# Design review: a nanobody against a CRM domain-containing protein

The starting design is a 125-residue nanobody (VHH) modelled against a CRM domain-containing protein from Verrucomicrobiota. Every structure and outcome described here comes from computation, and none from experiment.

Target sequence: MTLSGKDRGKIKSVLKTRKVDLKLGKKGLSSNFLDEAKKVISVDKMIKVSLDADKRKRKEQTQAFAQTLGLSHISTVGRTASFCQVDEF

Starting design: EVQLVESGGGLVEAGGSLRLSCVASGLIFSLMSTAWFRQVPGQEREFVSHISAGGVETYYADSVKGRFTISRDNAKNAMYLQMNELKPDDTAVYYCAAVYGEPRRYSGPRSYEFWGQGTQVTVSS

Predicted complex (target, then binder):
């Protein structure tokens, strides 16, 4: 099941007020970072992460993070990217 | 429109069992933490049980541990409370409650945004 535009809007509004769960460190998308992200996602089915200061790296990291963990990218504001997991059927 | 609807309440003798259901509509249920609260007239709502959106974390009030079991089925947009070994003190209106993500305090009613209308559970001695 994929997110509709209406569903994305609802999720985006919810994630707007969520605090950042994890902050990307110097090593980038390391196995440790991804394992911590999996823990957050297993509980909440959503996650907000702070990514690299460099815009180009952030775009790459956003795509890699979503693809690696099977998440839907919802929004990016500044350095912060928000994701959810809704396709579990 | 967001709705939570409880069912399964009723009259039962002490020592008996009931299974409550809470069905959600107008919500993305799989992204919500959910909980049961109960209320006796003239008292504040009391925490009963909580289950995370992913179903991997559960919490119970001490008064119900070992007797009640919370579960959920995200494919059916439903949460359940299996209540065994019921006591007269379990008599209350039971409410389901929900919030996106993780509540600030799972036992605090103010942490939940959406509420059902409640279902009456009455336990006779």
């Amino acid at each position: 099941m994929t997110l509709s535009g209406k569903d994305r809007g609802k999720i985006k509004s919810v994630l707007k007020t969520r605090k950042v769960d994890l902050k990307l460190g110097k090593k980038g998308l390391s196995s440790n970072f991804l394992d911590e992200a999996k823990k957050v996602i297993s509980v909440d089915k959503m996650i907000k992460v702070s990514l690299d200061a460099d815009k180009r790296k952030r775009k790459e990291q956003t795509q890699a993070f979503a693809q690696t963990l099977g998440l839907s990218h919802i929004s990016t504001v500044g350095r912060t990217a928000s994701f959810c997991q809704v396709d579990e059927f | 429109e967001v709705q939570l609807v409880e069912s399964g309440g009723g009259l039962v003798e002490a020592g008996g069992s009931l299974r409550l259901s809470c069905v959600a509509s107008g919500l993305i249920f799989s992204l919500m933490s959910t909980a049961w609260f109960r209320q006796v007239p003239g008292q504040e709502r009391e925490f009963v049980s909580h289950i995370s959106a992913g179903g991997v974390e559960t919490y119970y009030a001490d008064s119900v541990k070992g007797r009640f079991t919370i579960s959920r089925d995200n494919a059916k947009n439903a949460m359940y409370l299996q209540m065994n070994e019921l006591k007269p003190d379990d008599t209350a209106v039971y409410y389901c409650a929900a919030v996106y993500g993780e509540p600030r305090r799972y036992s605090g009613p103010r942490s939940y945004e959406f509420w059902g209308q409640g279902t009456q559970v009455t336990v006779s001695s």

Numbering runs sequentially along each chain, without an antibody scheme. In the binder's CDR1, Ile28 rests against target Asp7 and Ile11, while Leu31 nestles among target Ile11, Lys45, Met46 and Cys84.

CDR2 gathers around target Val43, in a helical stretch. Binder Ser52, Val56 and Glu57 touch that residue, and the backbones of Ala53 and Gly54 hydrogen-bond to its backbone. Ala53 also meets target Asp44, and Val56 meets target Ser42. In CDR3, Tyr100 lies against target Val14, and Glu102 makes a backbone hydrogen bond to target Asp44, with their negative charges close together.

## Trial 1: p.Ser52Gly/p.Gly54Lys

With glycine at 52 and lysine at 54, the variant ranks far worse than the starting design. Both CDR2 positions previously engaged target Val43, Ser52 by touch and Gly54 through its backbone, and the binder can now no longer be placed with confidence. Lysine may crowd the close backbone approach, or glycine may loosen the loop, but the trial cannot separate these effects.

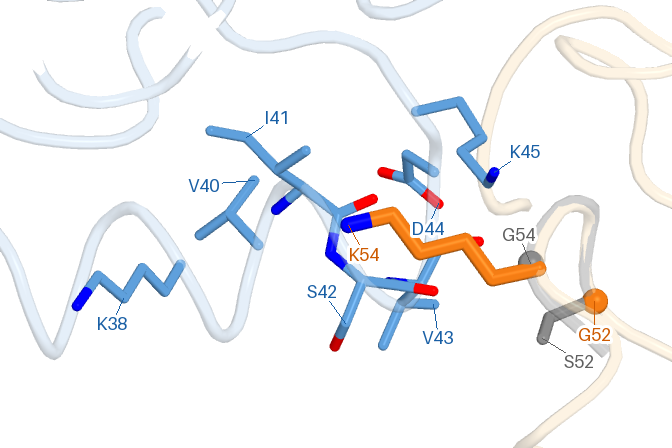
p.Ser52Gly/p.Gly54Lys is overlaid on the earlier pose near target Ser42, Val43 and Asp44, with old side chains gray, new ones orange and target residues blue. Each close-up shows one of several predicted models, with close polar atoms joined by dashes; the text goes by what most predictions agree on, which may be fewer bonds.

## Trial 2: p.Ser52Arg

Predicted affinity increases when arginine replaces Ser52, and this variant becomes the running best. Serine only touched target Val43. Arginine keeps that contact and adds a salt bridge to target Asp44. Its long aliphatic stem and positive tip seem well matched to a hydrophobic residue with an acid next door.

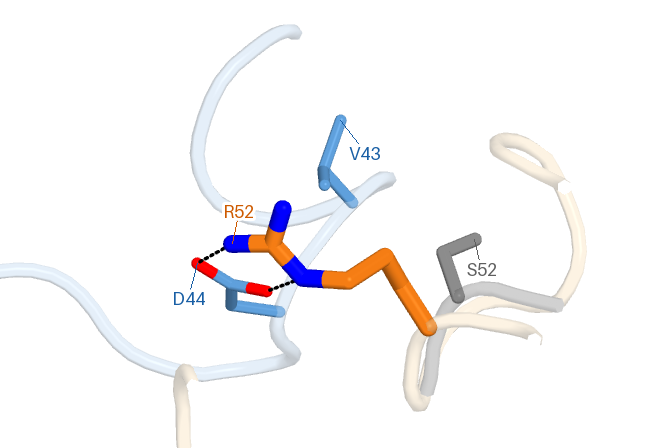
Binder change p.Ser52Arg is shown beside target Val43 and Asp44.

## Trial 3: p.Glu102Pro

Proline in place of Glu102 gives a better predicted binder, and the change is carried forward alongside Arg52. The glutamate held a negative charge near target Asp44, whereas proline rests against that residue uncharged. Relief of repulsion is the likely benefit, though proline may also stiffen CDR3.

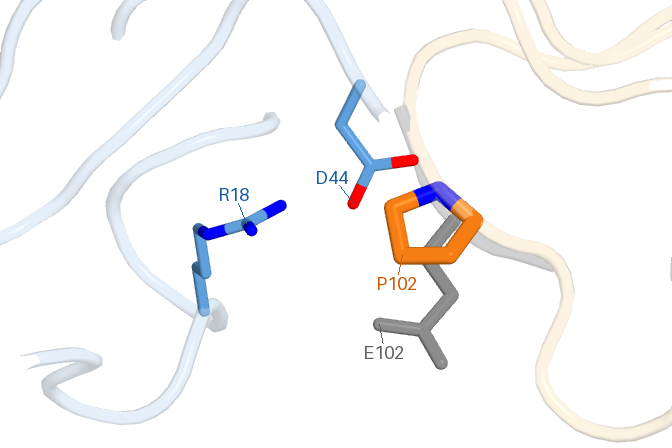
Binder change p.Glu102Pro appears with target Arg18 and Asp44.

## Trial 4: p.Tyr100Arg

Exchanging Tyr100 for arginine makes predicted affinity decrease sharply. In the running best, this CDR3 tyrosine covers target Lys10, Ile11 and Val14 along a helix, while the variant has no reliable placement. An aromatic ring probably suits this largely nonpolar surface better than a flexible side chain that brings positive charge toward Lys10.

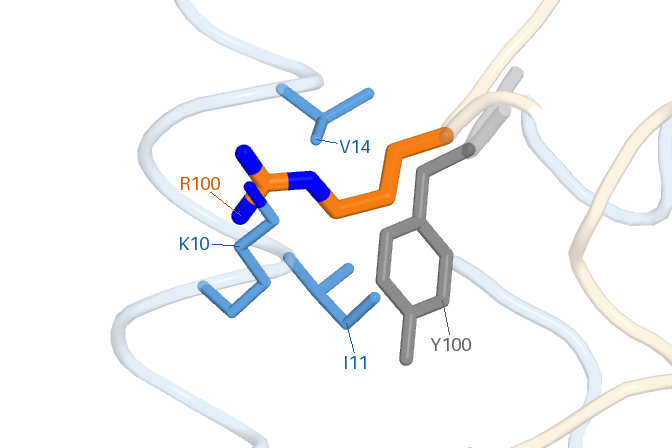
p.Tyr100Arg is overlaid on the earlier pose, next to target Lys10, Ile11 and Val14.

## Trial 5: p.Tyr100Lys

Lysine at position 100 ranks far worse than the running best. It retains only target Val14 from the tyrosine's contacts. Binder Ile28 shifts from target Asp7 toward Lys10 and Val14, Leu31 leaves target Cys84, and Pro102 leaves target Asp44. These movements suggest that the ring helps seat both CDR1 and CDR3.

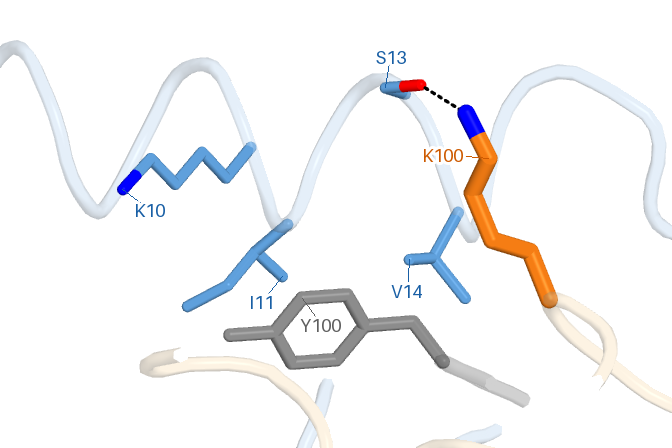
Binder change p.Tyr100Lys is drawn with target Lys10, Ile11, Ser13 and Val14.

## Trial 6: p.Leu31Asn/p.Pro102Val

Pairing asparagine at 31 with valine at 102 yields a much poorer predicted binder. Leu31 sat among target Ile11, Lys45, Met46 and Cys84, and Pro102 against target Asp44, but the variant's position is uncertain. A polar amide in leucine's mostly hydrophobic niche is a plausible cause, although valine may contribute.

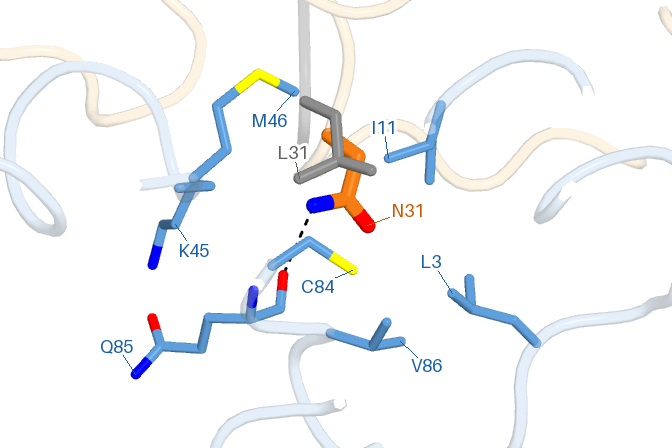
The p.Leu31Asn change is shown amid target residues including Ile11, Lys45, Met46 and Cys84.

## Trial 7: p.Ile28Val/p.Met32Thr

Valine at 28 and threonine at 32 together rank better, so both join the running best. Ile28 touched target Leu3, Asp7 and Ile11, and the shorter valine keeps Leu3 and Asp7. Neither methionine nor threonine at 32 makes lasting contact with the target. The contacts do not explain the gain, and neither change can take the credit alone.

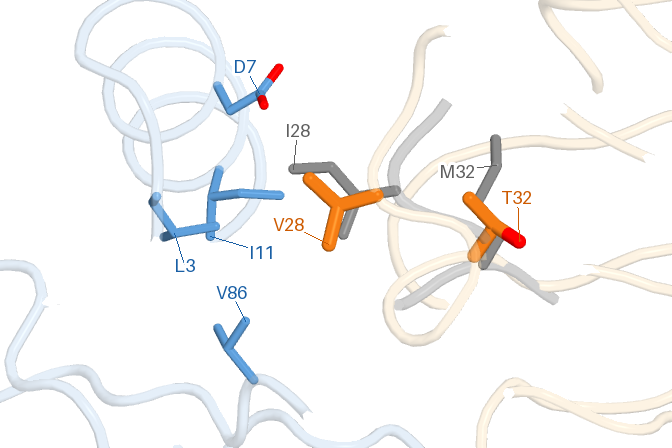
Binder changes p.Ile28Val/p.Met32Thr appear with target Leu3, Asp7, Ile11 and Val86.

## Trial 8: p.Gly54Ala

Adding a methyl group to Gly54 brings a large decrease in predicted affinity. Alanine preserves the backbone hydrogen bond to target Val43 and newly touches target Ser42, Val43 and Lys45, while binder Val56 loses Val43. The added contacts may reflect crowding, or the loop may need a backbone shape that glycine adopts most easily. Either reading also fits the earlier lysine variant.

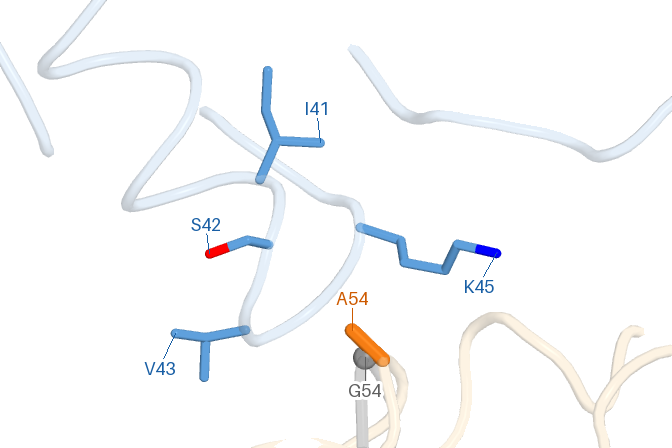
Binder change p.Gly54Ala is shown against target Ile41, Ser42, Val43 and Lys45.

## Trial 9: p.Arg52Asn/p.Val56Pro

The variant with asparagine at 52 and proline at 56 ranks far worse. Asparagine still meets target Val43 but lacks arginine's salt bridge to Asp44. Proline gives up valine's contact with Val43 and only grazes target Ser42. Both the lost charge pair and the constrained backbone could matter.

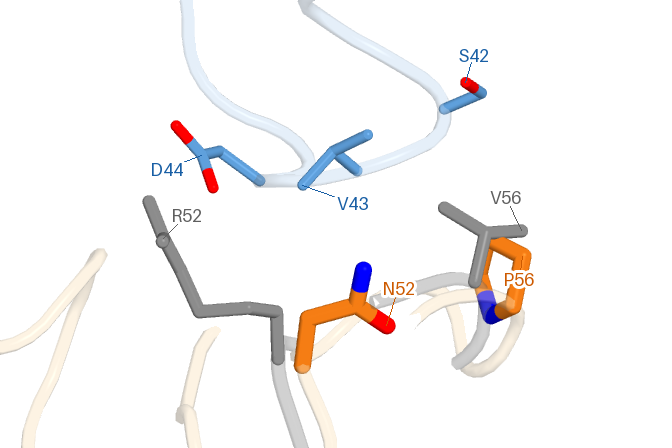
Binder changes p.Arg52Asn/p.Val56Pro are drawn with target Ser42, Val43 and Asp44.

## Trial 10: p.Arg52Tyr

Tyrosine at 52 makes a poorer predicted binder than the running best. The ring maintains contact with target Val43, but the salt bridge to Asp44 disappears. Binder Ala53 also loses its backbone hydrogen bond to Val43, and Val56 and Glu57 come away from that residue. Bulk apparently cannot replace arginine's charge and reach, and it may unsettle CDR2.

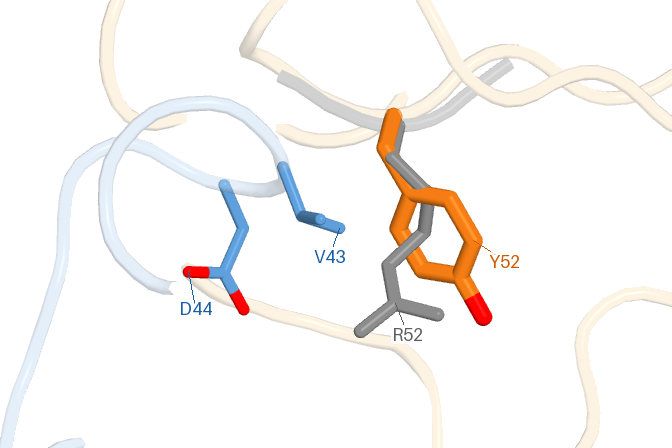
Binder change p.Arg52Tyr appears beside target Val43 and Asp44.

## Trial 11: p.Arg52Ile/p.Val56His

Predicted affinity decreases steeply with isoleucine at 52 and histidine at 56. Isoleucine touches target Val43 but cannot pair with Asp44, and histidine meets target Ser42 where valine met Val43. Binder Ala53 loses its hydrogen bond to Val43, and Glu57 loses its contact there. CDR2 appears less well seated, with each change's share unresolved.

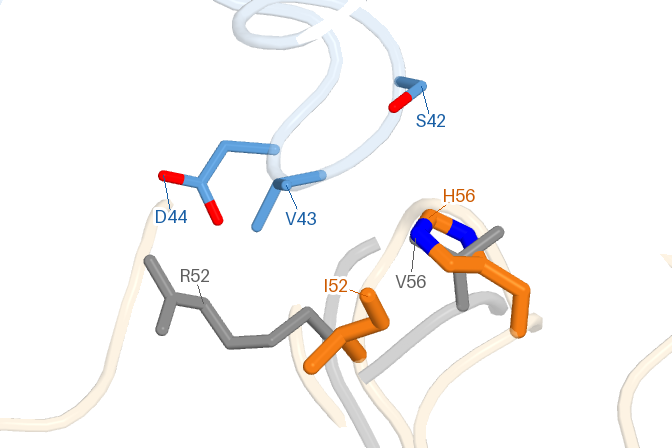
Binder changes p.Arg52Ile/p.Val56His are shown with target Ser42, Val43 and Asp44.

## Trial 12: p.Arg52Gln/p.Gly101Ile

Glutamine at 52 combined with isoleucine at 101 ranks far below the running best. Glutamine keeps target Val43 without the Asp44 salt bridge, and Val43 loses both the hydrogen bond from binder Ala53 and the contact from Val56. In CDR3, Gly101 only brushed target Val14 and Met46, whereas isoleucine leans on Val14. That contact evidently fails to offset the losses and could itself cause crowding.

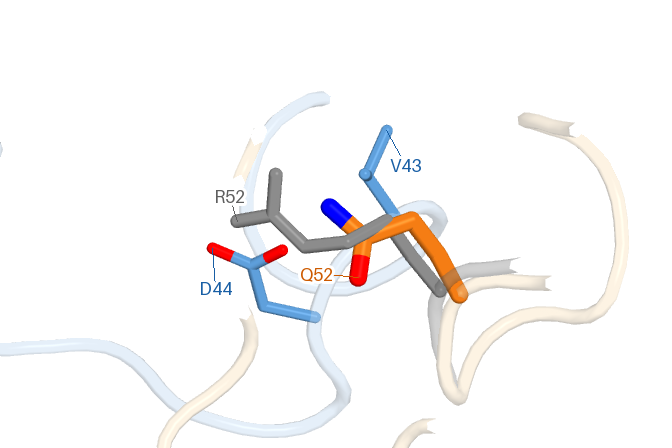
The p.Arg52Gln change is drawn next to target Val43 and Asp44.

## Trial 13: p.Glu113Gln

Converting Glu113 to glutamine causes predicted affinity to decrease. In the running best, this CDR3 glutamate forms a salt bridge with target Lys10, while glutamine finds no stable partner on the target. Because the two side chains are nearly the same size, the negative charge is probably what counts.

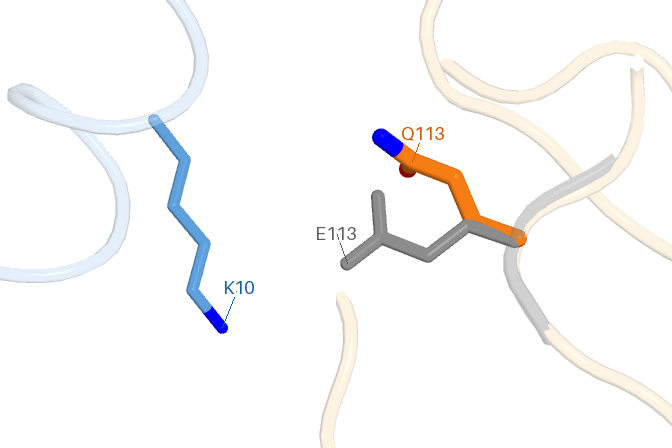
Binder change p.Glu113Gln is shown with target Lys10.

## Trial 14: p.Glu57Pro

With proline replacing Glu57, the design ranks about the same, and the running best keeps its glutamate. Contact from position 57 to target Val43 becomes marginal, and binder Val56 loses its own. These contacts appear dispensable here, so the loss of Val56's contact is unlikely to explain the earlier declines by itself.

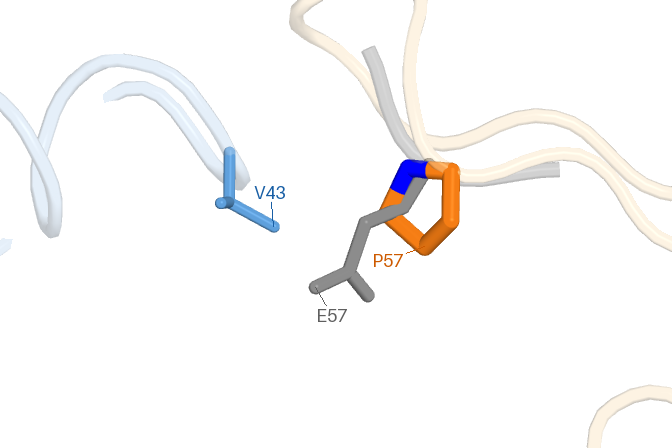
Binder change p.Glu57Pro appears next to target Val43.

## Trial 15: p.Tyr100Gln

A glutamine at position 100 produces a far poorer predicted binder. Tyrosine now spans target Lys10 and Ile11, but glutamine reaches only Lys10, and the backbone hydrogen bond from binder Ala53 to target Val43 is lost. Since glutamine is neutral, repulsion cannot account for every decline at this position. The shared cause is more likely the missing ring and its cover of Ile11.

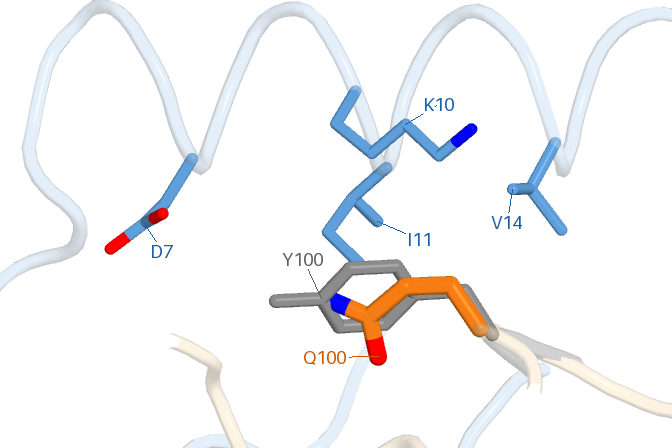
Binder change p.Tyr100Gln is drawn with target Asp7, Lys10, Ile11 and Val14.

## Trial 16: p.Pro102Arg

Predicted affinity is essentially unchanged when arginine replaces Pro102, and proline stays. Arginine turns proline's simple contact with target Asp44 into a salt bridge, but also brings positive charge near target Arg18. The attraction and repulsion may cancel. The tie suggests that proline's earlier benefit came mainly from removing the glutamate.

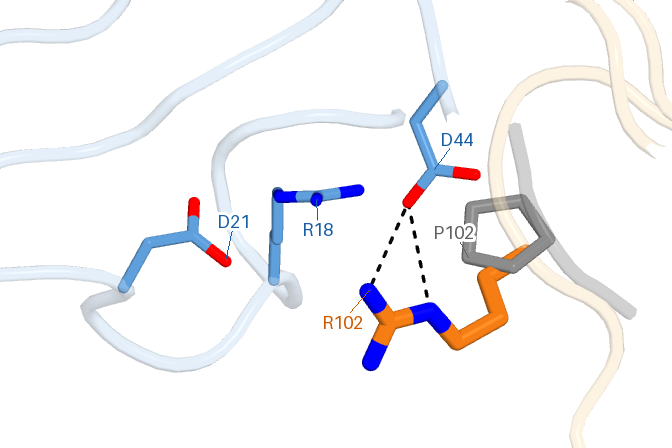
Binder change p.Pro102Arg is shown among target Arg18, Asp21 and Asp44.

## Trial 17: p.Leu31Asp/p.Gly101Ala

Aspartate at 31 with alanine at 101 ranks far worse than the running best. Leu31 lay against target Ile11, Lys45 and Cys84, and Gly101 skimmed target Val14 and Met46, but no dependable pose emerges for the variant. Burying a carboxylate in leucine's niche is probably costly despite nearby Lys45, though the added methyl at 101 may also interfere.

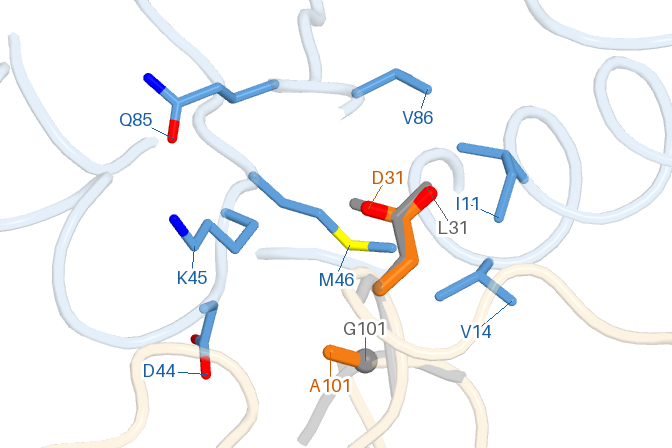
p.Leu31Asp/p.Gly101Ala is overlaid on the earlier pose, near target Ile11, Val14, Lys45 and Met46.

## The resulting design

The overall best design comes from trial 7 and carries p.Ile28Val/p.Met32Thr/p.Ser52Arg/p.Glu102Pro. It ranks far better than the start, and its interface is predicted with confidence.

Final design: EVQLVESGGGLVEAGGSLRLSCVASGLVFSLTSTAWFRQVPGQEREFVSHIRAGGVETYYADSVKGRFTISRDNAKNAMYLQMNELKPDDTAVYYCAAVYGPPRRYSGPRSYEFWGQGTQVTVSS

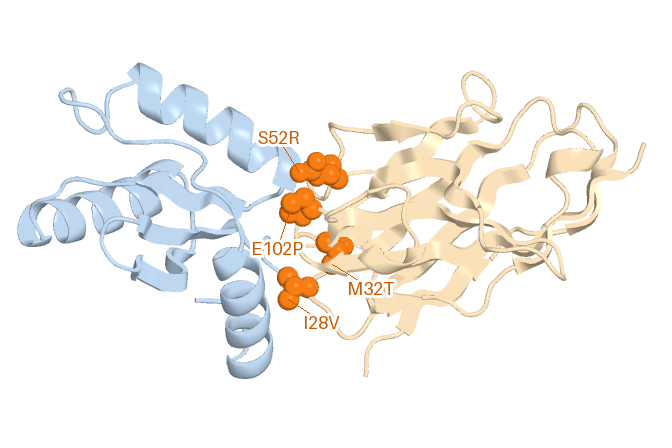
The whole final complex shows the target in pale blue, the binder in pale orange and side chains that differ from the start as orange spheres.

## What this target wants from a binder

Around target Val43 and Asp44, the predictions favor a CDR2 that approaches closely enough for backbone hydrogen bonds from Ala53 and Gly54, with no side chain at 54. Binder position 52 does best with arginine, which touches the valine and pairs with the aspartate. Nearby, position 102 accepts proline or arginine and fares worse with glutamate, while 57 tolerates proline.

Along the helix bearing target Lys10 and Ile11, the predictions favor aromatic Tyr100 and a negative charge at binder position 113. They also support keeping hydrophobic Leu31, small Gly101 and Val56, although these were only changed alongside other residues. Val28 and Thr32 are favored as a pair.

The predictions argue against enlarging Gly54, neutralizing Arg52 or Glu113, replacing Tyr100 with a flexible polar side chain, putting a polar group in Leu31's niche, or setting an acid beside target Asp44.